Client: Which surface of the target, a DUF3850 domain-containing protein, does this nanobody cover?

The target sequence is MTIEQLNYLLRKELYAIKNHKDNIDRIKKEYFDSNYGLKEGDKIRILHEAGDEMIGFLKKVEVCEDGDLYLTIQKQNEKGDRGRGIWNMYLSSKSIKIEKCV

The starting nanobody is QVQLVETGGGLVQAGGSLRLSCAASGRYASGLPMAWFRQAPGTEREFVALITNFGKAVYADSVKGRFVISRDNDKNMAYLQMNSLKSEDTAIYYCGAMRTFDLKGYDKVEGYDYWGQGTQVTVSS

Predicted complex (target, then binder):
Amino acid sequence: MTIEQLNYLLRKELYAIKNHKDNIDRIKKEYFDSNYGLKEGDKIRILHEAGDEMIGFLKKVEVCEDGDLYLTIQKQNEKGDRGRGIWNMYLSSKSIKIEKCV
Amino acid sequence: QVQLVETGGGLVQAGGSLRLSCAASGRYASGLPMAWFRQAPGTEREFVALITNFGKAVYADSVKGRFVISRDNDKNMAYLQMNSLKSEDTAIYYCGAMRTFDLKGYDKVEGYDYWGQGTQVTVSS
């Protein structure tokens, strides 16, 4: 095996890995977009089974390596607009409901 | 991967106080419900206290009124203030975290996704 043959084979495998990772990210995003009707910037209400409630603005959705979704939420201020605080959470929950604020 | 590191354990006289800290670090470690469990020799690991990501605290009956759990979300820290310590409180204290609050599993080891290595608390008479 020449160094050129080695580099060719490794490049093919690395490209395949990247393709699979990109497909996983696309599939997860399509699941989120289809099931929640939410997009970054939306004002949302998060309801916990324990009766806790949080209102904020969906800032970022990240897809974790195990398929879970991790949210970054900008807290609202006293006027109900974008505040300075950030709150993070996993979407995988039997105890959480997320609603878009109208 | 989330890692939990406990600090603050040690030797203390009965009736004394001790404060445990748990630092959460790693990718996606922010906003986790966090708990303390403890294990004495020859026993199973038992629930001590939980603090939800929203700041609600839950305690085992054996520590209620003596221990206070709190958190600092900006630092990804949970704290256990242990007051009026008894010899029965001697144990290895473990910090645990779960991805989401679970009303059916918060007091069980199996309900937690991440664990620290533990810190020894010894209460002498």
């Amino acid at each position: 095996m020449t160094i050129e043959q080695l580099n060719y084979l490794l490049r093919k495998e690395l490209y395949a890995i990247k393709n699979h990772k990109d497909n996983i990210d696309r599939i997860k995003k399509e699941y989120f977009d289809s099931n929640y009707g939410l997009k970054e910037g939306d004002k949302i209400r998060i309801l916990h089974e324990a009766g806790d409630e949080m209102i904020g603005f969906l800032k970022k959705v990240e897809v974790c390596e195990d398929g879970d979704l991790y949210l970054t939420i900008q807290k609202q201020n006293e006027k109900g607009d974008r505040g300075r605080g950030i709150w993070n959470m996993y979407l995988s929950s039997k105890s959480i409901k997320i609603e878009k604020c109208v | 991967q989330v890692q939990l590191v406990e600090t603050g354990g040690g030797l203390v006289q009965a009736g004394g106080s001790l404060r445990l800290s748990c630092a959460a670090s790693g990718r996606y470690a922010s906003g986790l419900p966090m708990a303390w469990f403890r294990q004495a020799p020859g026993t199973e690991r038992e629930f001590v206290a939980l603090i939800t990501n929203f700041g609600k605290a839950v305690y085992a009956d054996s520590v209620k009124g003596r221990f206070v759990i709190s958190r600092d979300n900006d630092k990804n820290m949970a704290y256990l203030q242990m007051n009026s310590l008894k010899s029965e409180d001697t144990a290895i204290y473990y910090c645990g975290a779960m991805r989401t609050f679970d009303l059916k599993g918060y007091d069980k080891v199996e309900g937690y996704d991440y664990w620290g290595q533990g810190t020894q608390v010894t209460v002498s008479s």

Consultant: It covers a patch of strands and loops rich in acidic and aromatic residues. CDR1 lies against target E62, Y70, N88 and Y90, and CDR2 meets target H48. CDR3 reaches target H48, E49, S93 and S95, with binder R99 forming salt bridges to target D66 and D68. Numbering runs sequentially along each chain, without an antibody scheme. All structures and outcomes here are model predictions, not assay measurements.

Client: What does Y28R+A29S do in the binder's CDR1?

Consultant: The mutant ranks better and becomes the parent sequence, the best so far and the base for further replacements. Binder Y28 rests against target E62, C64 and Y70, with a backbone hydrogen bond to Y90. Arginine lies along target Y70 and Y90 and adds a salt bridge to E62. Binder position 29 only grazes target Y70, as alanine or serine. The charge pairing is a plausible cause, though neither replacement is tested alone.

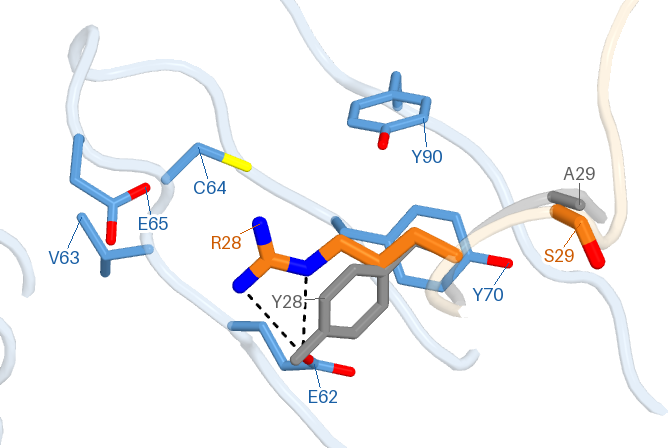
Y28R+A29S near target E62, Y70 and Y90, with old side chains gray, new ones orange and target residues blue. Here and below, any dashes link polar atoms that lie close in one sampled model; the text goes by what most predictions agree on, which may be fewer bonds.

Client: What about K56R+F101Y+D102E, in CDR2 and CDR3?

Consultant: The predicted effect is strongly positive, and all three carry forward. Binder K56 hardly reaches target A50, whereas arginine, with its broad charged tip, lies against A50, hydrogen-bonds to its backbone and forms a salt bridge with target D52. Binder Y101 keeps the phenylalanine's contact with target H48 and gains a backbone hydrogen bond there. Binder E102 reaches target S95 with a hydrogen bond, although, like the aspartate, it sits near the like-charged target E49. This mutant cannot apportion the credit.

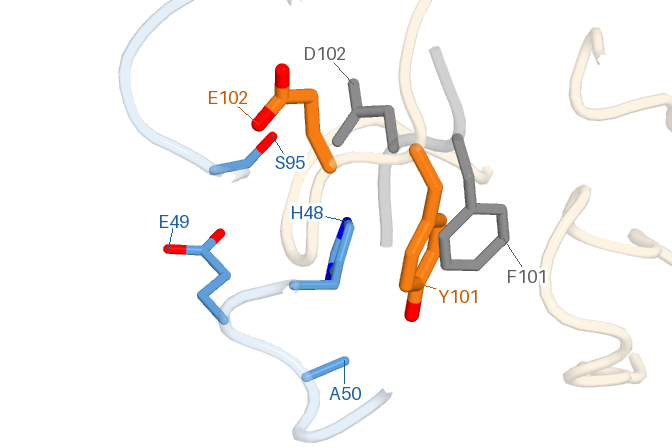
F101Y+D102E beside target H48, E49, A50 and S95.

Client: And R27L+S29F+N53F?

Consultant: That mutant is far less likely to bind, by the model, which cannot place it reliably. In the parent sequence, binder R27 pairs with target E62, S29 skims target Y70, and N53 rests on target W87. All three become hydrophobic, and the phenylalanines may crowd the interface, but no single cause can be identified.

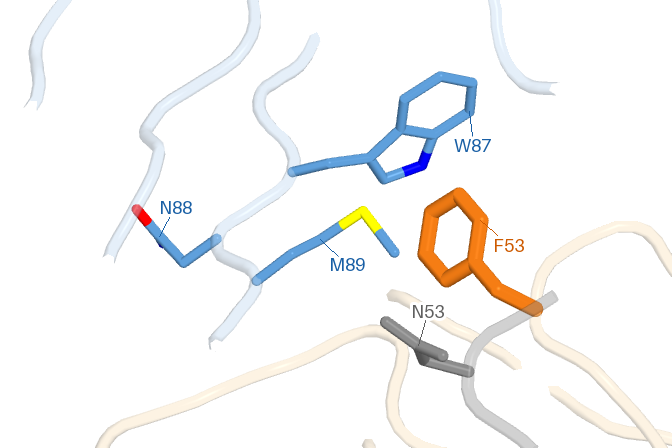
N53F with target W87, N88 and M89.

Client: How does G31T+R56N fare?

Consultant: It ranks far worse, with no dependable complex to inspect. Binder G31 lightly brushes target N88 and M89, where a branched threonine may not fit. Asparagine at binder position 56 is short and neutral, so it cannot reproduce arginine's salt bridge to target D52. Either change could be responsible.

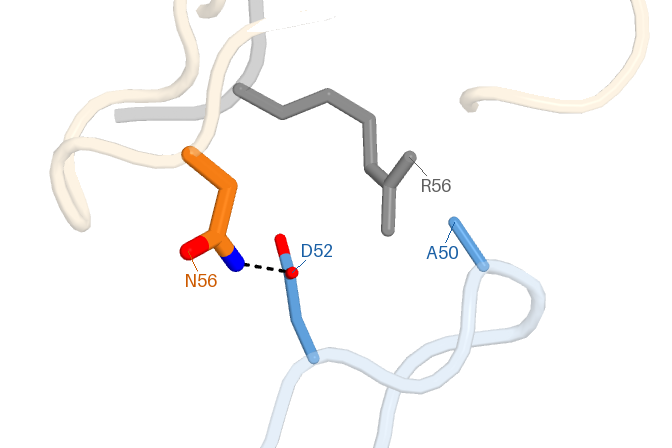
R56N with target A50 and D52.

Client: What happens with S30L alone?

Consultant: It is expected to hurt. Binder S30 makes a backbone hydrogen bond to target Y70 and also hydrogen-bonds to target N88. Leucine touches both residues but makes neither bond. CDR2 contacts rearrange too, with binder N53 and F54 leaving target W87. A small hydroxyl side chain seems better suited to the amide of N88.

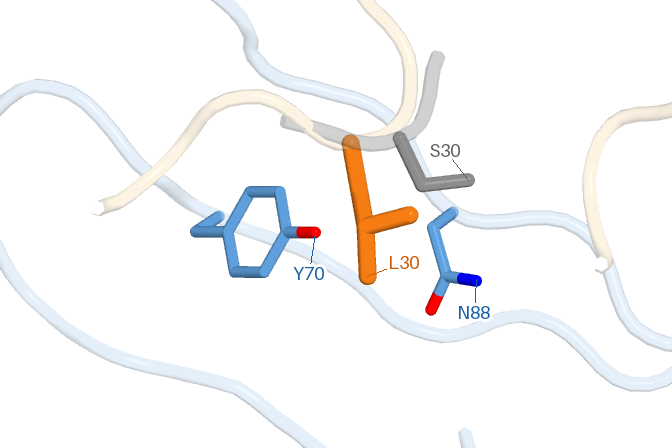
S30L beside target Y70 and N88.

Client: Suppose the replacements are F54H+Y101E+L103V.

Consultant: The result is far inferior by the score, and its placement is uncertain. Binder F54 normally nestles among target H48, D52, E53, M54, W87 and M89, a site that may suit a more polar histidine poorly. Y101E exchanges the ring against target H48 for a negative charge, and L103V shortens the side chain covering target E49 and A50. Their separate effects are unknown.

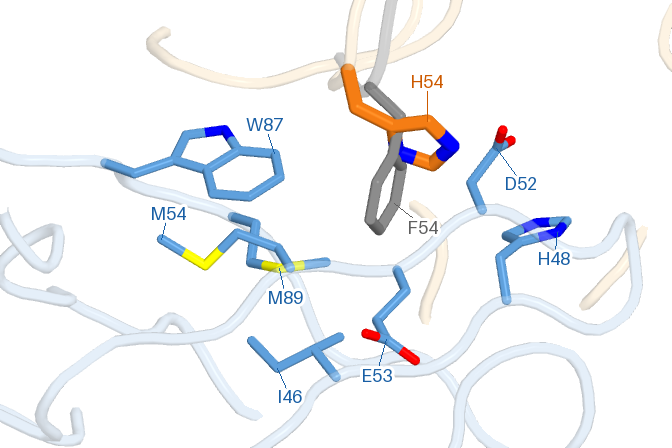
F54H laid onto the earlier design's pose, among target H48, D52, M54, W87 and M89.

Client: What is the prediction for S30P+G31D+Y114L?

Consultant: A large negative effect, without a trustworthy binding arrangement. Proline removes binder S30's hydroxyl, a likely partner for target N88, and constrains the backbone that bonds to target Y70. Aspartate adds bulk and charge at binder position 31, near target N88 and M89. Binder Y114, in CDR3, has no persistent target contact. I suspect CDR1, but an indirect effect of Y114L remains possible.

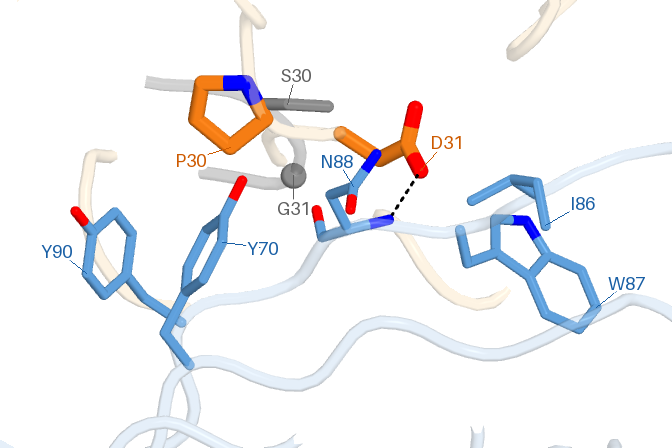
S30P+G31D near target Y70, W87, N88 and Y90.

Client: How about R27H?

Consultant: It is superior by the score and joins the parent sequence. Binder R27 forms a salt bridge with target E62, which histidine only brushes. Meanwhile binder R28 gains a backbone hydrogen bond to target Y90, and binder R99 meets target S92. Perhaps the loop settles better with R28 as the sole arginine paired with E62. Giving up a salt bridge need not weaken predicted binding.

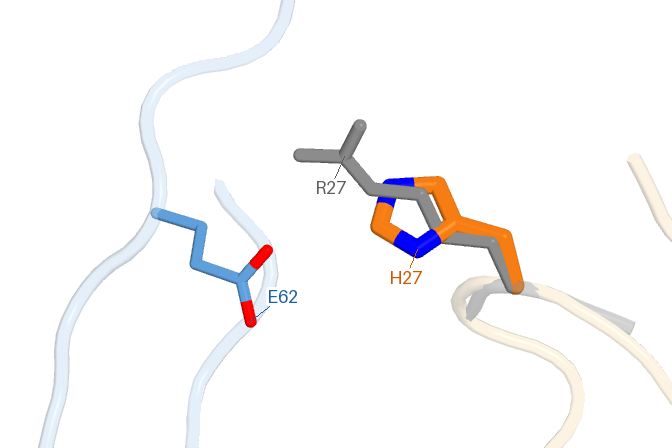
R27H beside target E62.

Client: And L103Q in CDR3?

Consultant: This mutant ranks much worse, and the model finds no convincing fit. Binder L103 lies against target E49 and A50. Glutamine's polar amide may cover the alanine and the glutamate's carbon chain less well than leucine does, though there are no reliable new contacts to confirm that.

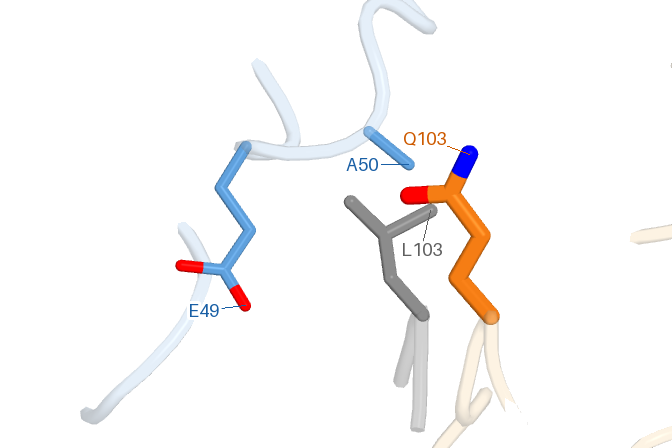
L103Q with target E49 and A50.

Client: What does S30L do now that the binder has H27?

Consultant: Its predicted effect is again negative. Leucine keeps the backbone hydrogen bond to target Y70 this time, but still loses the bond to target N88. Binder R28 also loses its backbone bond to target Y90 and comes near the like-charged target K28. The missing N88 bond is common to both backgrounds, which suggests that it matters.

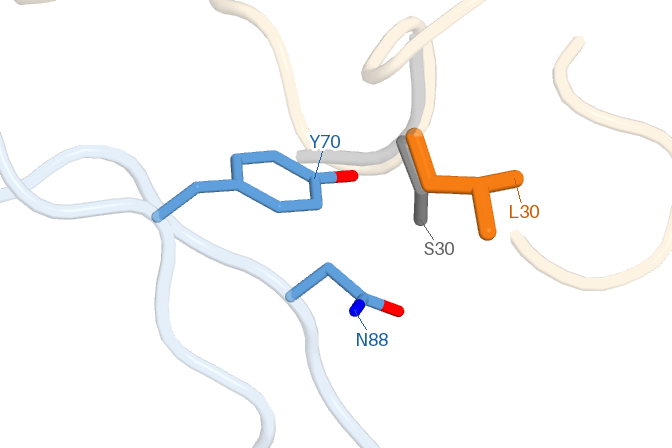
S30L next to target Y70 and N88.

Client: What comes of G31L?

Consultant: It is expected to hurt badly, and no reliable complex emerges. Binder G31 makes only slight contact with target N88 and M89, yet this replacement alone causes the drop. Glycine may allow a close approach or a backbone shape that leucine cannot. That would also fit the earlier threonine and aspartate mutants.

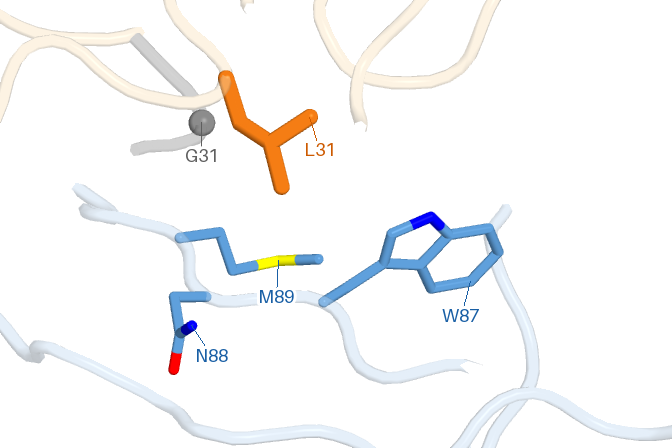
G31L near target W87, N88 and M89.

Client: How does S30L+V58Y+L103Q compare?

Consultant: It is less likely to bind than the parent sequence, by the model. Binder L30 again lacks the hydrogen bond to target N88. Binder V58, in CDR2, has no lasting contact, while tyrosine just reaches target A50. Binder Q103 still lies against target E49 and A50, so glutamine can occupy that site. The drop is smaller than with L103Q alone, which the contacts do not explain.

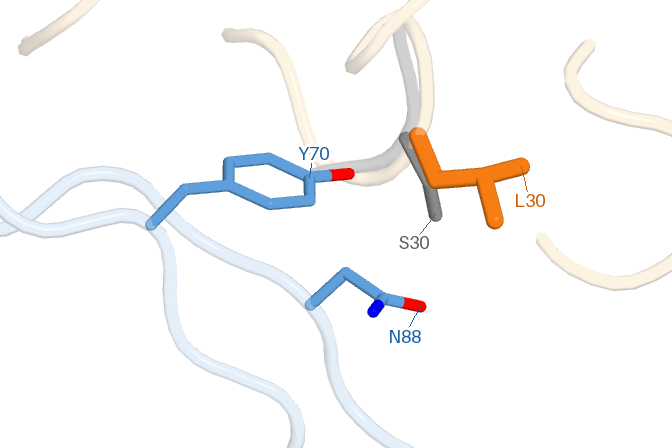
S30L with target Y70 and N88.

Client: What about L32I+Y101D+L103I?

Consultant: The mutant is far inferior by the score, and the nanobody shifts on the target. Binder I32 touches target Y90, as leucine does. Binder D101 keeps the contacts with target H48, reaches L91 and S92, and hydrogen-bonds to the S92 backbone. Binder I103 retains target A50 but loses E49. Elsewhere, binder R28 loses its backbone bond to target Y90, and F54 leaves target W87. The new contacts apparently do not compensate, and the blame cannot be divided.

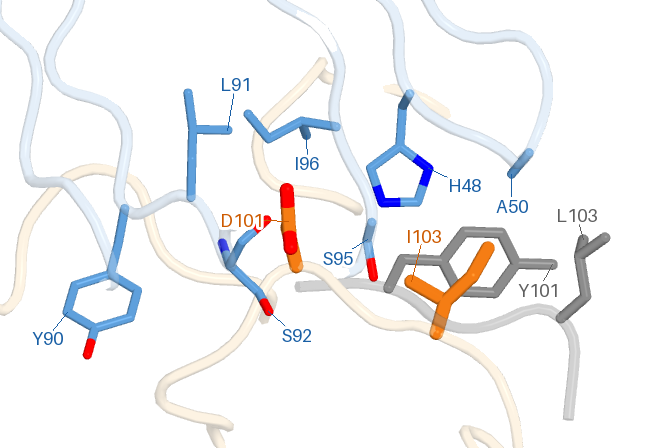
Y101D+L103I among target H48, A50, L91 and S92.

Client: What if R56K puts the original lysine back?

Consultant: The predicted effect is strongly negative. Lysine keeps the charge but holds no stable target contact, losing arginine's salt bridge to target D52 and its hydrogen bond to the A50 backbone. Arginine's flat guanidinium group can probably engage both at once. This isolates binder R56 as important and suggests that it contributes to the earlier gain from K56R+F101Y+D102E.

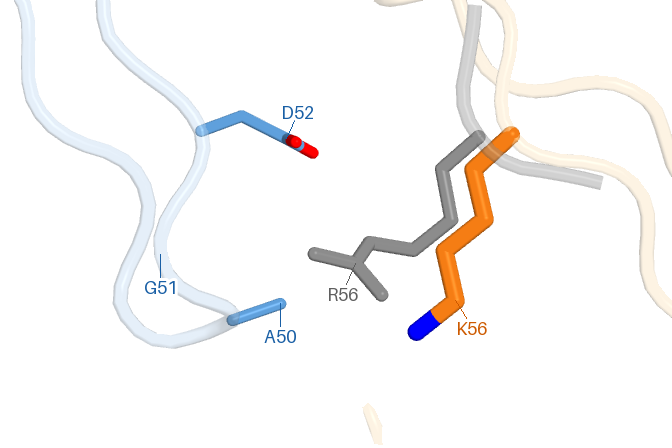
R56K beside target A50, G51 and D52.

Client: And Y101N?

Consultant: It ranks far worse, leaving the model unsure where the nanobody sits. Binder Y101 rests against target H48 and bonds to it through the backbone. Asparagine could in principle keep that bond, but it lacks the ring. Together with the glutamate and aspartate mutants, this points to a preference for an aromatic side chain here.

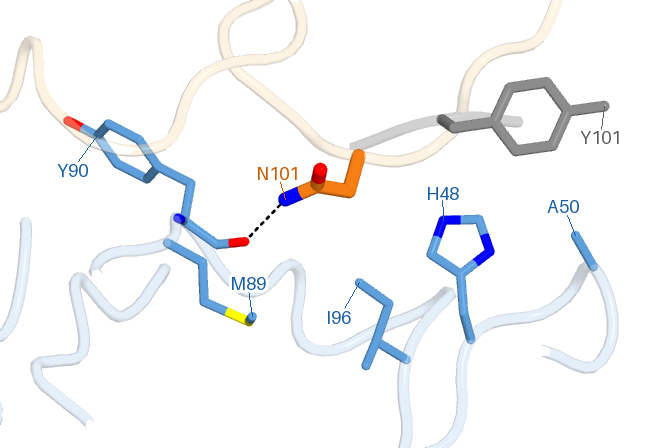
Y101N near target H48, A50 and Y90.

Client: What does T100G+L103Q+G111A do in CDR3?

Consultant: It is expected to hurt greatly. Binder T100 hydrogen-bonds to target S92 and lies against S93 and I96, whereas glycine only skims the two serines. Binder Q103 scarcely reaches target E49 and A50, and position 111 stays clear of the target either way. CDR3 appears to loosen, but L103Q is already costly alone, so the share due to T100G is unknown.

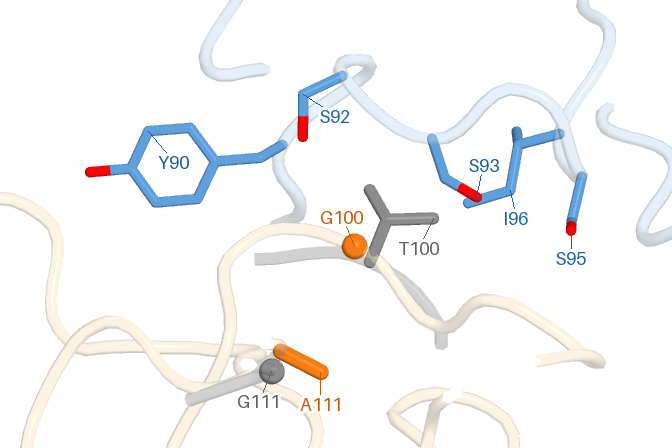
T100G+G111A, with target S92, S93, S95 and I96.

Client: Which design comes out best overall?

Consultant: The one carrying R27H+Y28R+A29S+K56R+F101Y+D102E. It ranks far better than the start, and its predicted interface is moderately confident.

Its sequence is QVQLVETGGGLVQAGGSLRLSCAASGHRSSGLPMAWFRQAPGTEREFVALITNFGRAVYADSVKGRFVISRDNDKNMAYLQMNSLKSEDTAIYYCGAMRTYELKGYDKVEGYDYWGQGTQVTVSS

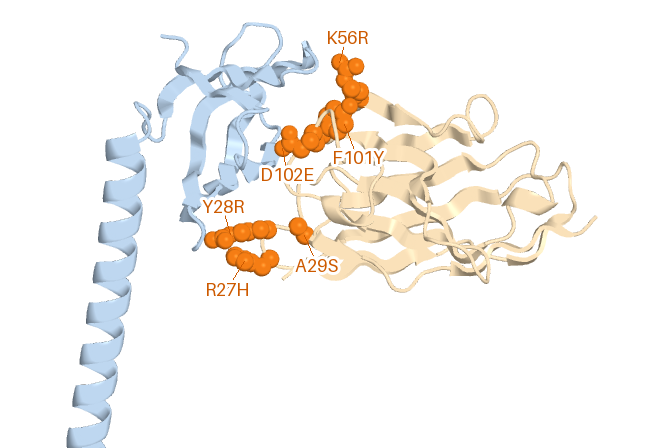
The whole final complex, with the target pale blue, the binder pale orange and side chains that differ from the start as orange spheres.

Client: So what does this target want from a binder?

Consultant: The predictions favor arginines facing its acidic residues: binder R28 at target E62, R56 at D52, and R99 at D66 and D68. The evidence is clearest for R56, while R99 is never varied. At binder position 27, histidine is preferred to another arginine.

They also favor a small hydrogen-bonding serine at binder position 30, beside target N88, and glycine at 31. Aromatic binder residues F54 and Y101 meet target H48, and leucines 32 and 103 cover target Y90 and the E49–A50 pair, respectively. Binder T100 and E102 bond to the target's serine-rich loop. Of these, F54, L32, T100 and E102 are never changed alone, so their roles are less certain.

The binder changes to avoid, by the model, are leucine at 30, added bulk at 31, lysine at 56, a small polar or acidic side chain at 101, and glutamine at 103.